The target was a bacterial protein region annotated as a DNA polymerase beta domain.

Target sequence: MAERKSTNKLSATKAKQDSLETMLQSLKESLPELQARYGVKSLGIFSSYVHGQQKKGSDLDLLVEFNEQAPVTLVGFVRLERELGKVVGRKVDLVERDTLKPVIGKRILEELIPV

Starting antibody Fv, with heavy (HC) and light (LC) chains each numbered sequentially: VH: QVQLVQSGAEVKKPGSSVKVSCKASGGNIRDLILSWVRQAPGQGLEWMGWIVLENGKTNYAQKFQGRVIITADESSNTAYMELNSLKSEDTAVYYCAKIRFDLGSSSYYSDDDFLDIWGQGTMVTVSS VL: DIVLTQTPLSLPVSLGDQASISCRSSQSLLDGNGNTYLHWYLQKPGQSPKLLIYKVSNRYSGVPDRFSGSGSGTDFTLKISRVEAEDLGVYFCSQSLKINSGTFGAGTKLELK

Predicted starting complex, target first:
Amino acid sequence: MAERKSTNKLSATKAKQDSLETMLQSLKESLPELQARYGVKSLGIFSSYVHGQQKKGSDLDLLVEFNEQAPVTLVGFVRLERELGKVVGRKVDLVERDTLKPVIGKRILEELIPV
Amino acid sequence: QVQLVQSGAEVKKPGSSVKVSCKASGGNIRDLILSWVRQAPGQGLEWMGWIVLENGKTNYAQKFQGRVIITADESSNTAYMELNSLKSEDTAVYYCAKIRFDLGSSSYYSDDDFLDIWGQGTMVTVSS
Amino acid sequence: DIVLTQTPLSLPVSLGDQASISCRSSQSLLDGNGNTYLHWYLQKPGQSPKLLIYKVSNRYSGVPDRFSGSGSGTDFTLKISRVEAEDLGVYFCSQSLKINSGTFGAGTKLELK
């Protein structure tokens, strides 16, 4: 009420942080089921959302690590990506931990927000 | 039923590039995953990469990383494969093929990543 | 990369013969859930490859029951109980265990004696 009237620019910053927190909470709520179905070991948010540089309609970048013998095929990976998009309400770009090159991987892991 | 129609044969000089098109039609085409496979004369099949037509997400075989660019135009359901810095050993028939994928399935354990529909092939000849 | 070795590379037959084609993988194609990602394709002369068998032993739609696949782990076999003229061509095994590392065998040419 009074907070919104006097903090229009702060409200935009808070809405951006709340949007990230909302997506993170939705992911946390879904994670146990995703771990059971897809063998997900860990999941994290990285890239533009971490740095507050996201544009309207920006993909949410997610880093996934699977358990060693997880039953994830190409089609399963695409399905998981789409399910994550439904969970967070926007397009997801899912990246598998094992595909990262060492230099880029270190930077991503340093900025990763774990789910 | 999905059909895949590829662009016509090409003759190229070493050092140039080629871009082969693959148009998908029929069925529920929004979520097609297309794979590119090549076959040198008298040789076996070699997987190059795949693309999701809806959003352009790609993966490339390690051998072709840095030389191949796979793209898509979602509005026309057409994928493209561009191979750069051509050499004589790149002479081959290039196929696009559909990965079996049933978006309507509720199966969480789908492992259907075999190639069930193939284009007619595009002969690319690299010669001086 | 996972290497698939097919034997024989050429298999001369008479019509009505039983044929057997082997595919050996450099590593197991079995995942932790018991699925095995080994497939067979047939390429008839002048045609694109066509799927024949998926995940070791499952016949694709329209494939006659004279085709059967078997095997586990690293050793796989495709059998044709009675070869017909339309079965002639090159047979490829293929693996899809890893998302971005699918490979093919070199092929086995089934041809008349």

All structures and binding effects described here came from computation, not measurement.

With HC S105D+D112Y, the binder was expected to bind about as tightly as the parent, meaning the best design so far. In CDR-H3, position 105 had no lasting target contact as Ser or Asp, and position 112 only grazed target Val75 as Asp or Tyr. Small contact gains elsewhere made no evident difference, and the starting design remained the parent.

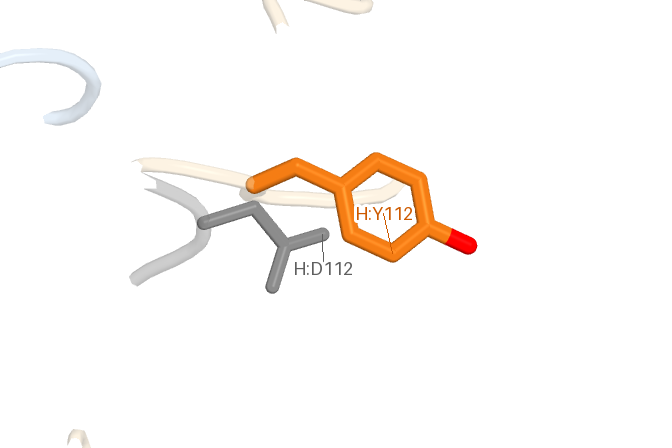
HC D112Y, with the old side chain gray and the new one orange; target residues, blue in close-ups, are too distant to appear here. Throughout, dashed lines are the polar contacts of just the one model drawn; the text counts only contacts that most of the models share.

Against the parent, HC D111S + LC Y37F was predicted to give a poorer binder. HC Asp111 had no stable contact, whereas LC Tyr37 in CDR-L1 lay against target Thr73. Phe keeps the ring but lacks the hydroxyl, which may matter beside a polar residue. The mutant could not be placed reliably, so neither swap could be singled out.

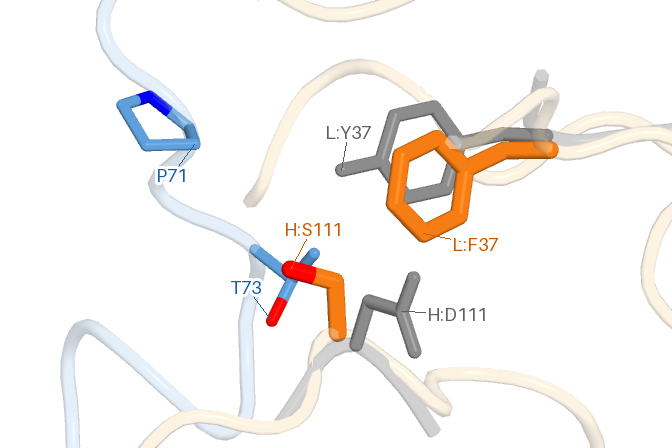
HC D111S + LC Y37F overlaid on the parent's pose, near target Pro71 and Thr73.

For HC D102W+Y109W, the computed call was worse. Neither original CDR-H3 residue had held a steady target contact, and the mutant's binding mode was uncertain, so contacts did not explain the loss. Two bulky indoles may have disturbed the loop's shape.

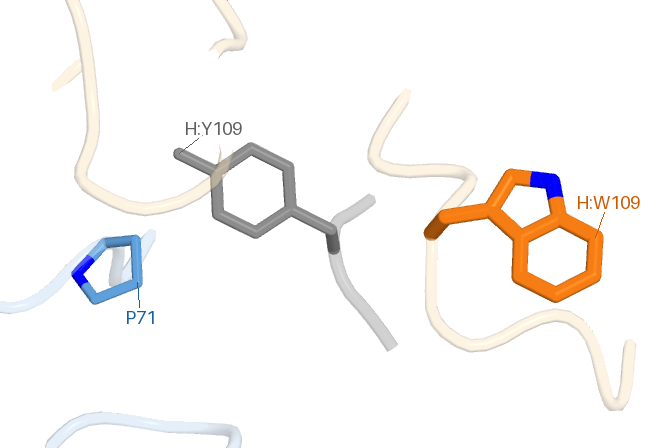
HC Y109W near target Pro71.

Calculations indicated that HC I99V+Y108G disfavored complex formation. HC Ile99 had packed against target Leu74, and HC Tyr108 against target Arg37. The swaps shortened a hydrophobic contact residue and replaced a ring with flexible glycine. Either could have been costly, but no dependable model of the complex emerged.

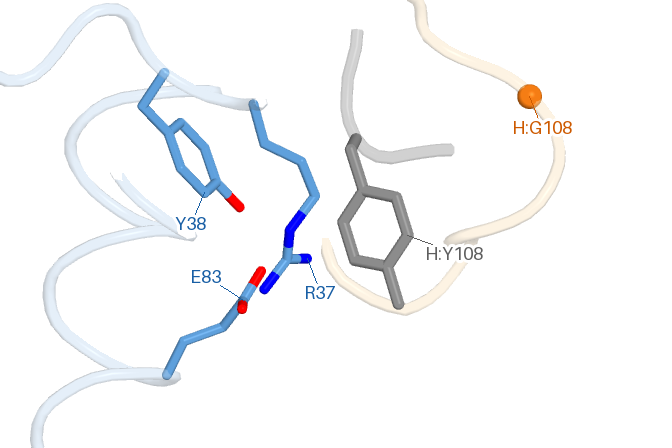
HC Y108G overlaid on the parent's pose, with target Arg37, Tyr38 and Glu83.

With HC F101Y + LC K98Y, predicted binding improved. In CDR-L3, Lys98 had made no lasting contact, while the new Tyr98 rested on target Pro71, a common pairing of aromatic and proline rings. HC Phe101 had packed on target Val75, but Tyr101 found no steady partner in this model, and HC Ile33 lost target Val78. The contacts pointed to the LC swap, though it was not tested alone. This mutant became the parent.

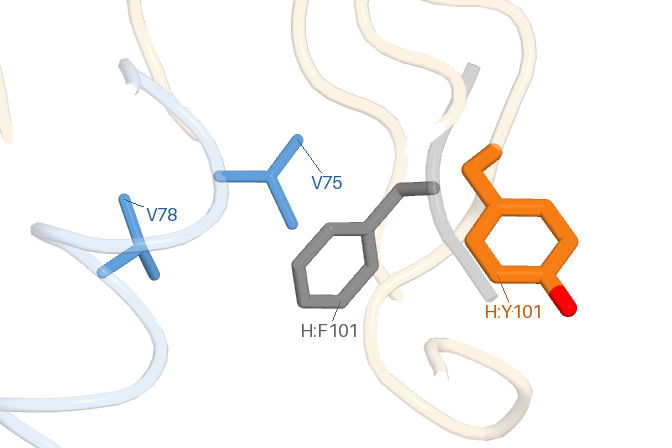
HC F101Y with target Val75 and Val78.

With HC N55Y+D113Q, the binder was expected to bind less tightly. Asn55 in CDR-H2 had only brushed target Glu81 and Lys91, while Asp113 in CDR-H3 lay against target Val75. Both replacements were larger and might have crowded the interface, but the mutant's pose was too uncertain to tell.

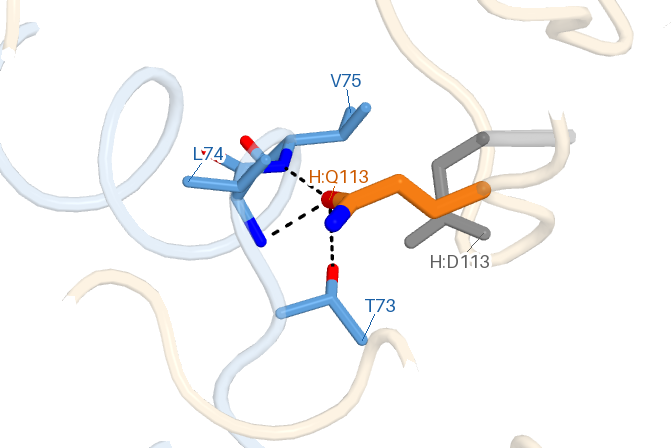
HC D113Q with target Thr73, Leu74 and Val75.

HC W50V + LC N100D was predicted to leave a far poorer binder than the parent. Trp50 in CDR-H2 had covered target Leu74, and Asn100 in CDR-L3 had hydrogen-bonded to target Glu96. Val offers much less hydrophobic surface, and Asp would put a negative charge beside that glutamate. Both were plausible liabilities, unconfirmed because the mutant had no trustworthy pose.

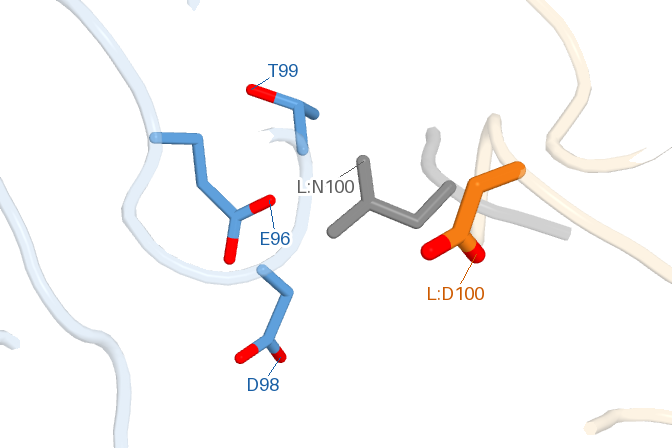
LC N100D overlaid on the parent's pose, with target Glu96, Asp98 and Thr99.

For HC K57E, the predicted verdict was worse. Lys57 in CDR-H2 had formed salt bridges with target Glu81 and Asp93, hydrogen-bonded to the target's Leu94 backbone, and packed along its Phe77 and Glu81. The mutant could not be docked convincingly. Because the swap stood alone, the loss belonged to this position, most likely because it replaced a cationic hydrogen-bond donor with an acid facing other acids.

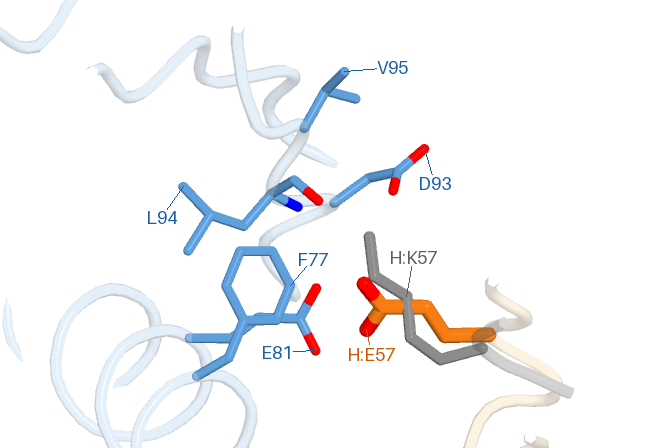
HC K57E with target Phe77, Glu81, Asp93, Leu94 and Val95.

Calculations indicated that LC Q27T+Y98F was roughly neutral toward complex formation. Position 27 in CDR-L1 skimmed target Gln69 either way. LC Phe98 gave up the packing on target Pro71 and only lightly touched target Ala70 and Val72, suggesting that neither the hydroxyl nor that exact ring placement was essential. The parent was kept.

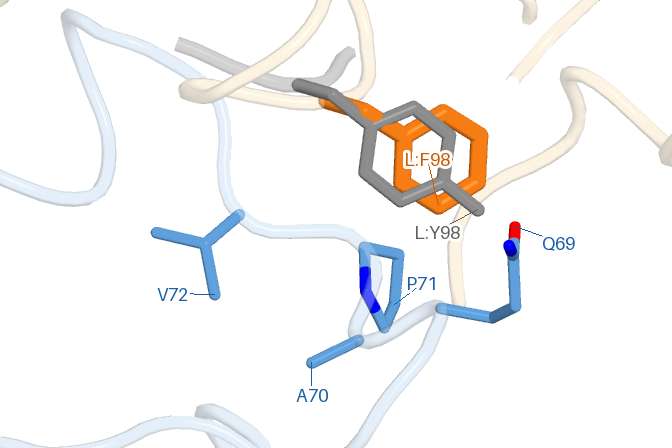
LC Y98F with target Gln69, Ala70, Pro71 and Val72.

With HC N55E, predicted binding persisted essentially unchanged. Asn55 had been at the fringe of target Glu81 and Lys91, and the new Glu sat close to the like charge of Glu81. Nearby target Lys91 or exposure to solvent may have softened the repulsion. The swap was not carried forward.

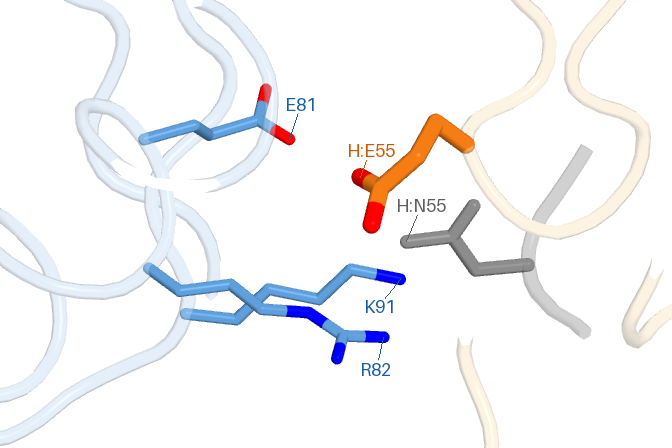
HC N55E with target Glu81, Arg82 and Lys91.

With HC Y108E + LC I99Y, the binder was expected to bind far more tightly. LC Ile99 had formed a backbone-to-backbone hydrogen bond with target Val72 and packed against target Thr73, Leu74 and Phe77. Tyr99 kept all of this and also reached target Glu96, packing against it and hydrogen-bonding to it as LC Asn100 let go. Tyrosine seemed well suited to a hydrophobic patch with an acidic rim.

HC Glu108, meanwhile, made no stable contact where Tyr108 had lain against target Arg37, Arg79 and Glu83, so that packing appeared dispensable. LC Tyr99 was the likelier source of the gain, although the swaps were not separated. Both entered the new parent.

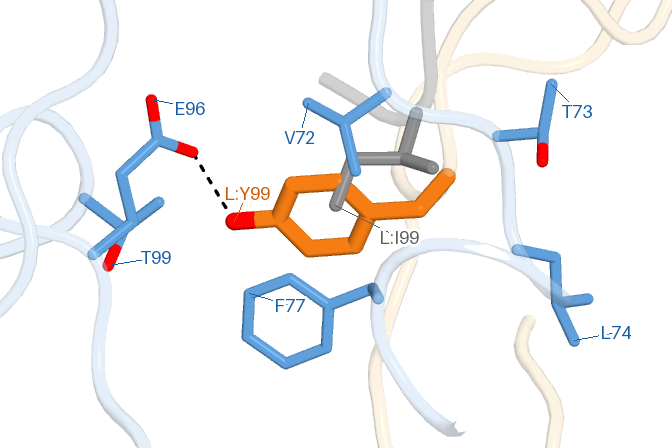
LC I99Y with target Val72, Thr73, Leu74, Phe77, Glu96 and Thr99.

Against this parent, HC W50L + LC S96L was predicted to give a much poorer binder. HC Trp50 had spanned target Leu74 and Val78, but Leu50 reached only Leu74. In CDR-L3, Ser96 had grazed target Thr73, and Leu96 now pressed on Leu74. LC Leu97 gained target Thr73, but HC Ile33 and Ile99 lost Leu74, and HC Asp31 lost its salt bridge to target Arg82. As with HC W50V, losing the broad indole was a plausible cause, though again a second swap was present.

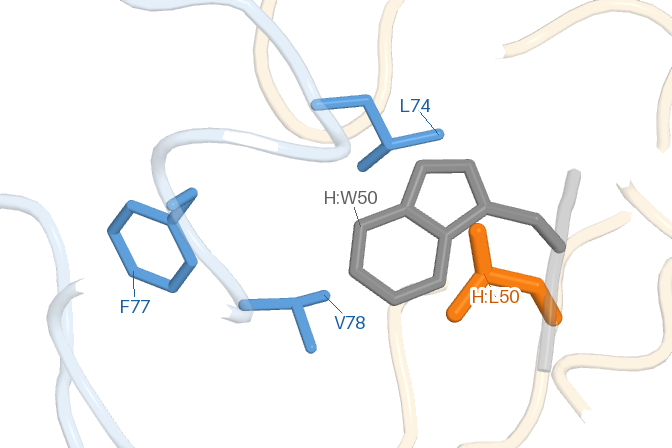
HC W50L with target Leu74, Phe77 and Val78.

For HC D112L, the computed call was worse. Like Asp, Leu made only glancing contact with target Val75. Around it, HC Asp111 lost a hydrogen bond to target Thr73, HC Asp113 gained bonds to Thr73 and the Val75 backbone, and HC Leu103 met target Arg79. These mixed shifts did not explain the loss, particularly as Tyr had been tolerated here in an earlier double mutant.

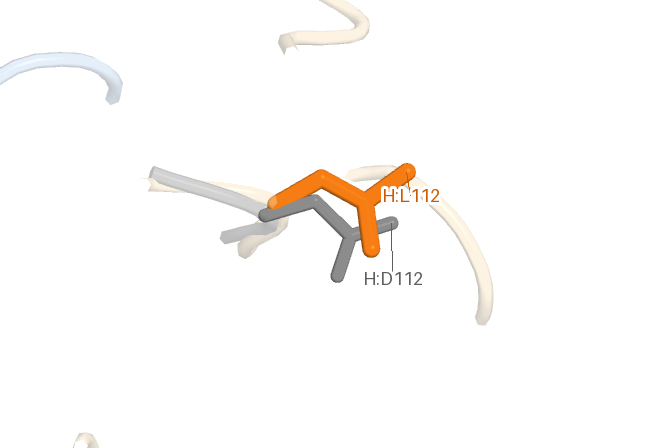
HC D112L, with no target residue near enough to be drawn.

Calculations indicated that LC S96H disfavored complex formation. Ser96 had lightly touched target Thr73, and His96 did little more, brushing Thr73 and Leu74. LC Leu97 gained a backbone hydrogen bond with Thr73 and LC Tyr99 gained packing on target Val72, so the contacts gave no clear cause. Together with the Leu96 mutant, the result suggested that this position preferred a small side chain.

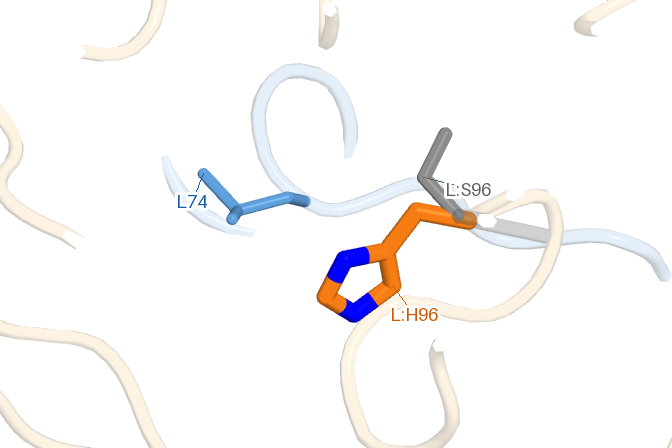
LC S96H beside target Leu74.

With HC D113Y, predicted binding deteriorated sharply. Asp113 had sat lightly against target Thr73, Leu74 and Val75. Tyr113 packed on Leu74, but HC Tyr101 and Asp111 both lost the hold they had in this parent on Val75, and Asp111 also lost its hydrogen bond to Thr73. The ring probably displaced its CDR-H3 neighbors, consistent with the earlier decline of the mutant carrying the longer Gln here.

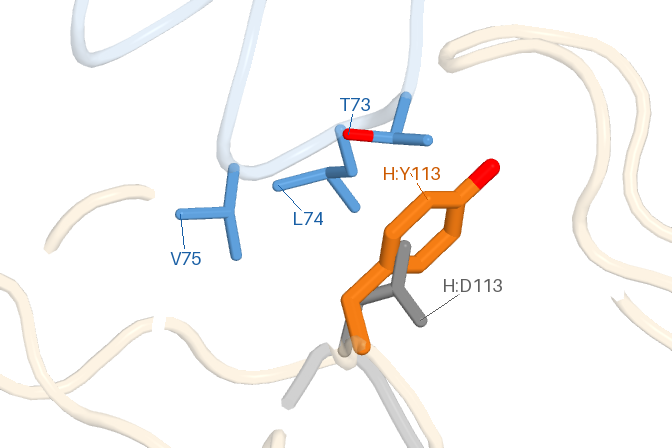
HC D113Y with target Thr73, Leu74 and Val75.

With LC D31N, the binder was expected to bind more tightly. Asp31 in CDR-L1 had simply rested against target Pro71, whereas Asn31 hydrogen-bonded to its backbone. An amide can donate to a backbone carbonyl, which a charged carboxylate cannot, and this probably explained the gain. LC Tyr99 also picked up target Val72. The improvement came despite lost contacts between HC Asp31 and target Arg82, HC Ile33 and target Leu74, and HC Asp111 and target Thr73. This mutant became the parent.

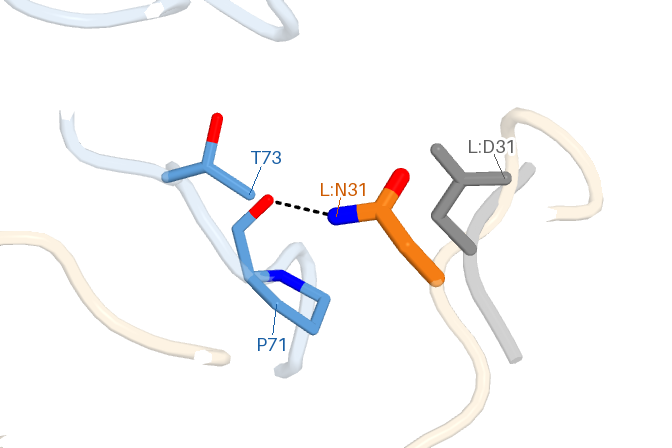
LC D31N with target Pro71 and Thr73.

Against that parent, LC Y98L+Y99F was predicted to leave a poorer binder. Leu98 still packed on target Pro71, and HC Ile33 regained target Leu74. LC Phe99 preserved the backbone bond and all the packing of Tyr99, but lacked its hydrogen bond to target Glu96. The missing hydroxyl was the most evident explanation, although losing the ring at LC position 98 may have contributed.

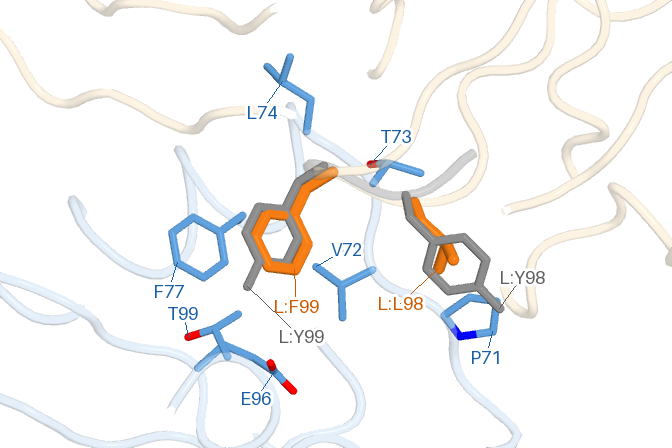
LC Y98L+Y99F with target Pro71, Val72, Thr73, Leu74, Phe77, Glu96 and Thr99.

The best design overall carried HC F101Y+Y108E and LC D31N+K98Y+I99Y. It was predicted to bind far better than the starting design, with a confidently modelled interface.

Final sequence: VH: QVQLVQSGAEVKKPGSSVKVSCKASGGNIRDLILSWVRQAPGQGLEWMGWIVLENGKTNYAQKFQGRVIITADESSNTAYMELNSLKSEDTAVYYCAKIRYDLGSSSEYSDDDFLDIWGQGTMVTVSS VL: DIVLTQTPLSLPVSLGDQASISCRSSQSLLNGNGNTYLHWYLQKPGQSPKLLIYKVSNRYSGVPDRFSGSGSGTDFTLKISRVEAEDLGVYFCSQSLYYNSGTFGAGTKLELK

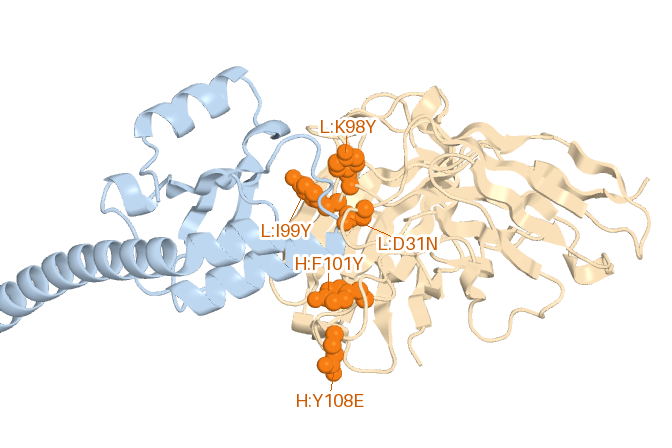
The final complex, with the target pale blue, the binder pale orange and side chains differing from the start as orange spheres.

The predictions favored broad hydrophobic cover of the target's helical Leu74, Val75, Phe77 and Val78. HC Trp50, Ile99 and Tyr101 supplied it together with LC Tyr99, whose hydroxyl also reached target Glu96 on a neighboring strand. Along the target's Pro71 to Thr73 loop, they favored an amide donor at LC 31, an aromatic ring at LC 98, and retaining LC Tyr37 and the backbone bond from LC 99 to Val72. At the charged edge, they favored HC Lys57 against target Glu81 and Asp93. HC Glu54 and Leu103 engaged target Arg82, and HC Ser107 and Ser110 made backbone hydrogen bonds to target Arg79, but these residues were never varied.

The predictions argued against an acid at HC 57, Leu at HC 112, and added bulk at HC 113 or LC 96. On evidence from paired swaps only, they also disfavored shrinking HC Trp50, removing the hydroxyl of LC Tyr99, and placing an acid at LC 100. Overall, they favored completing hydrogen bonds at the rim of the hydrophobic patch while leaving its central packing undisturbed.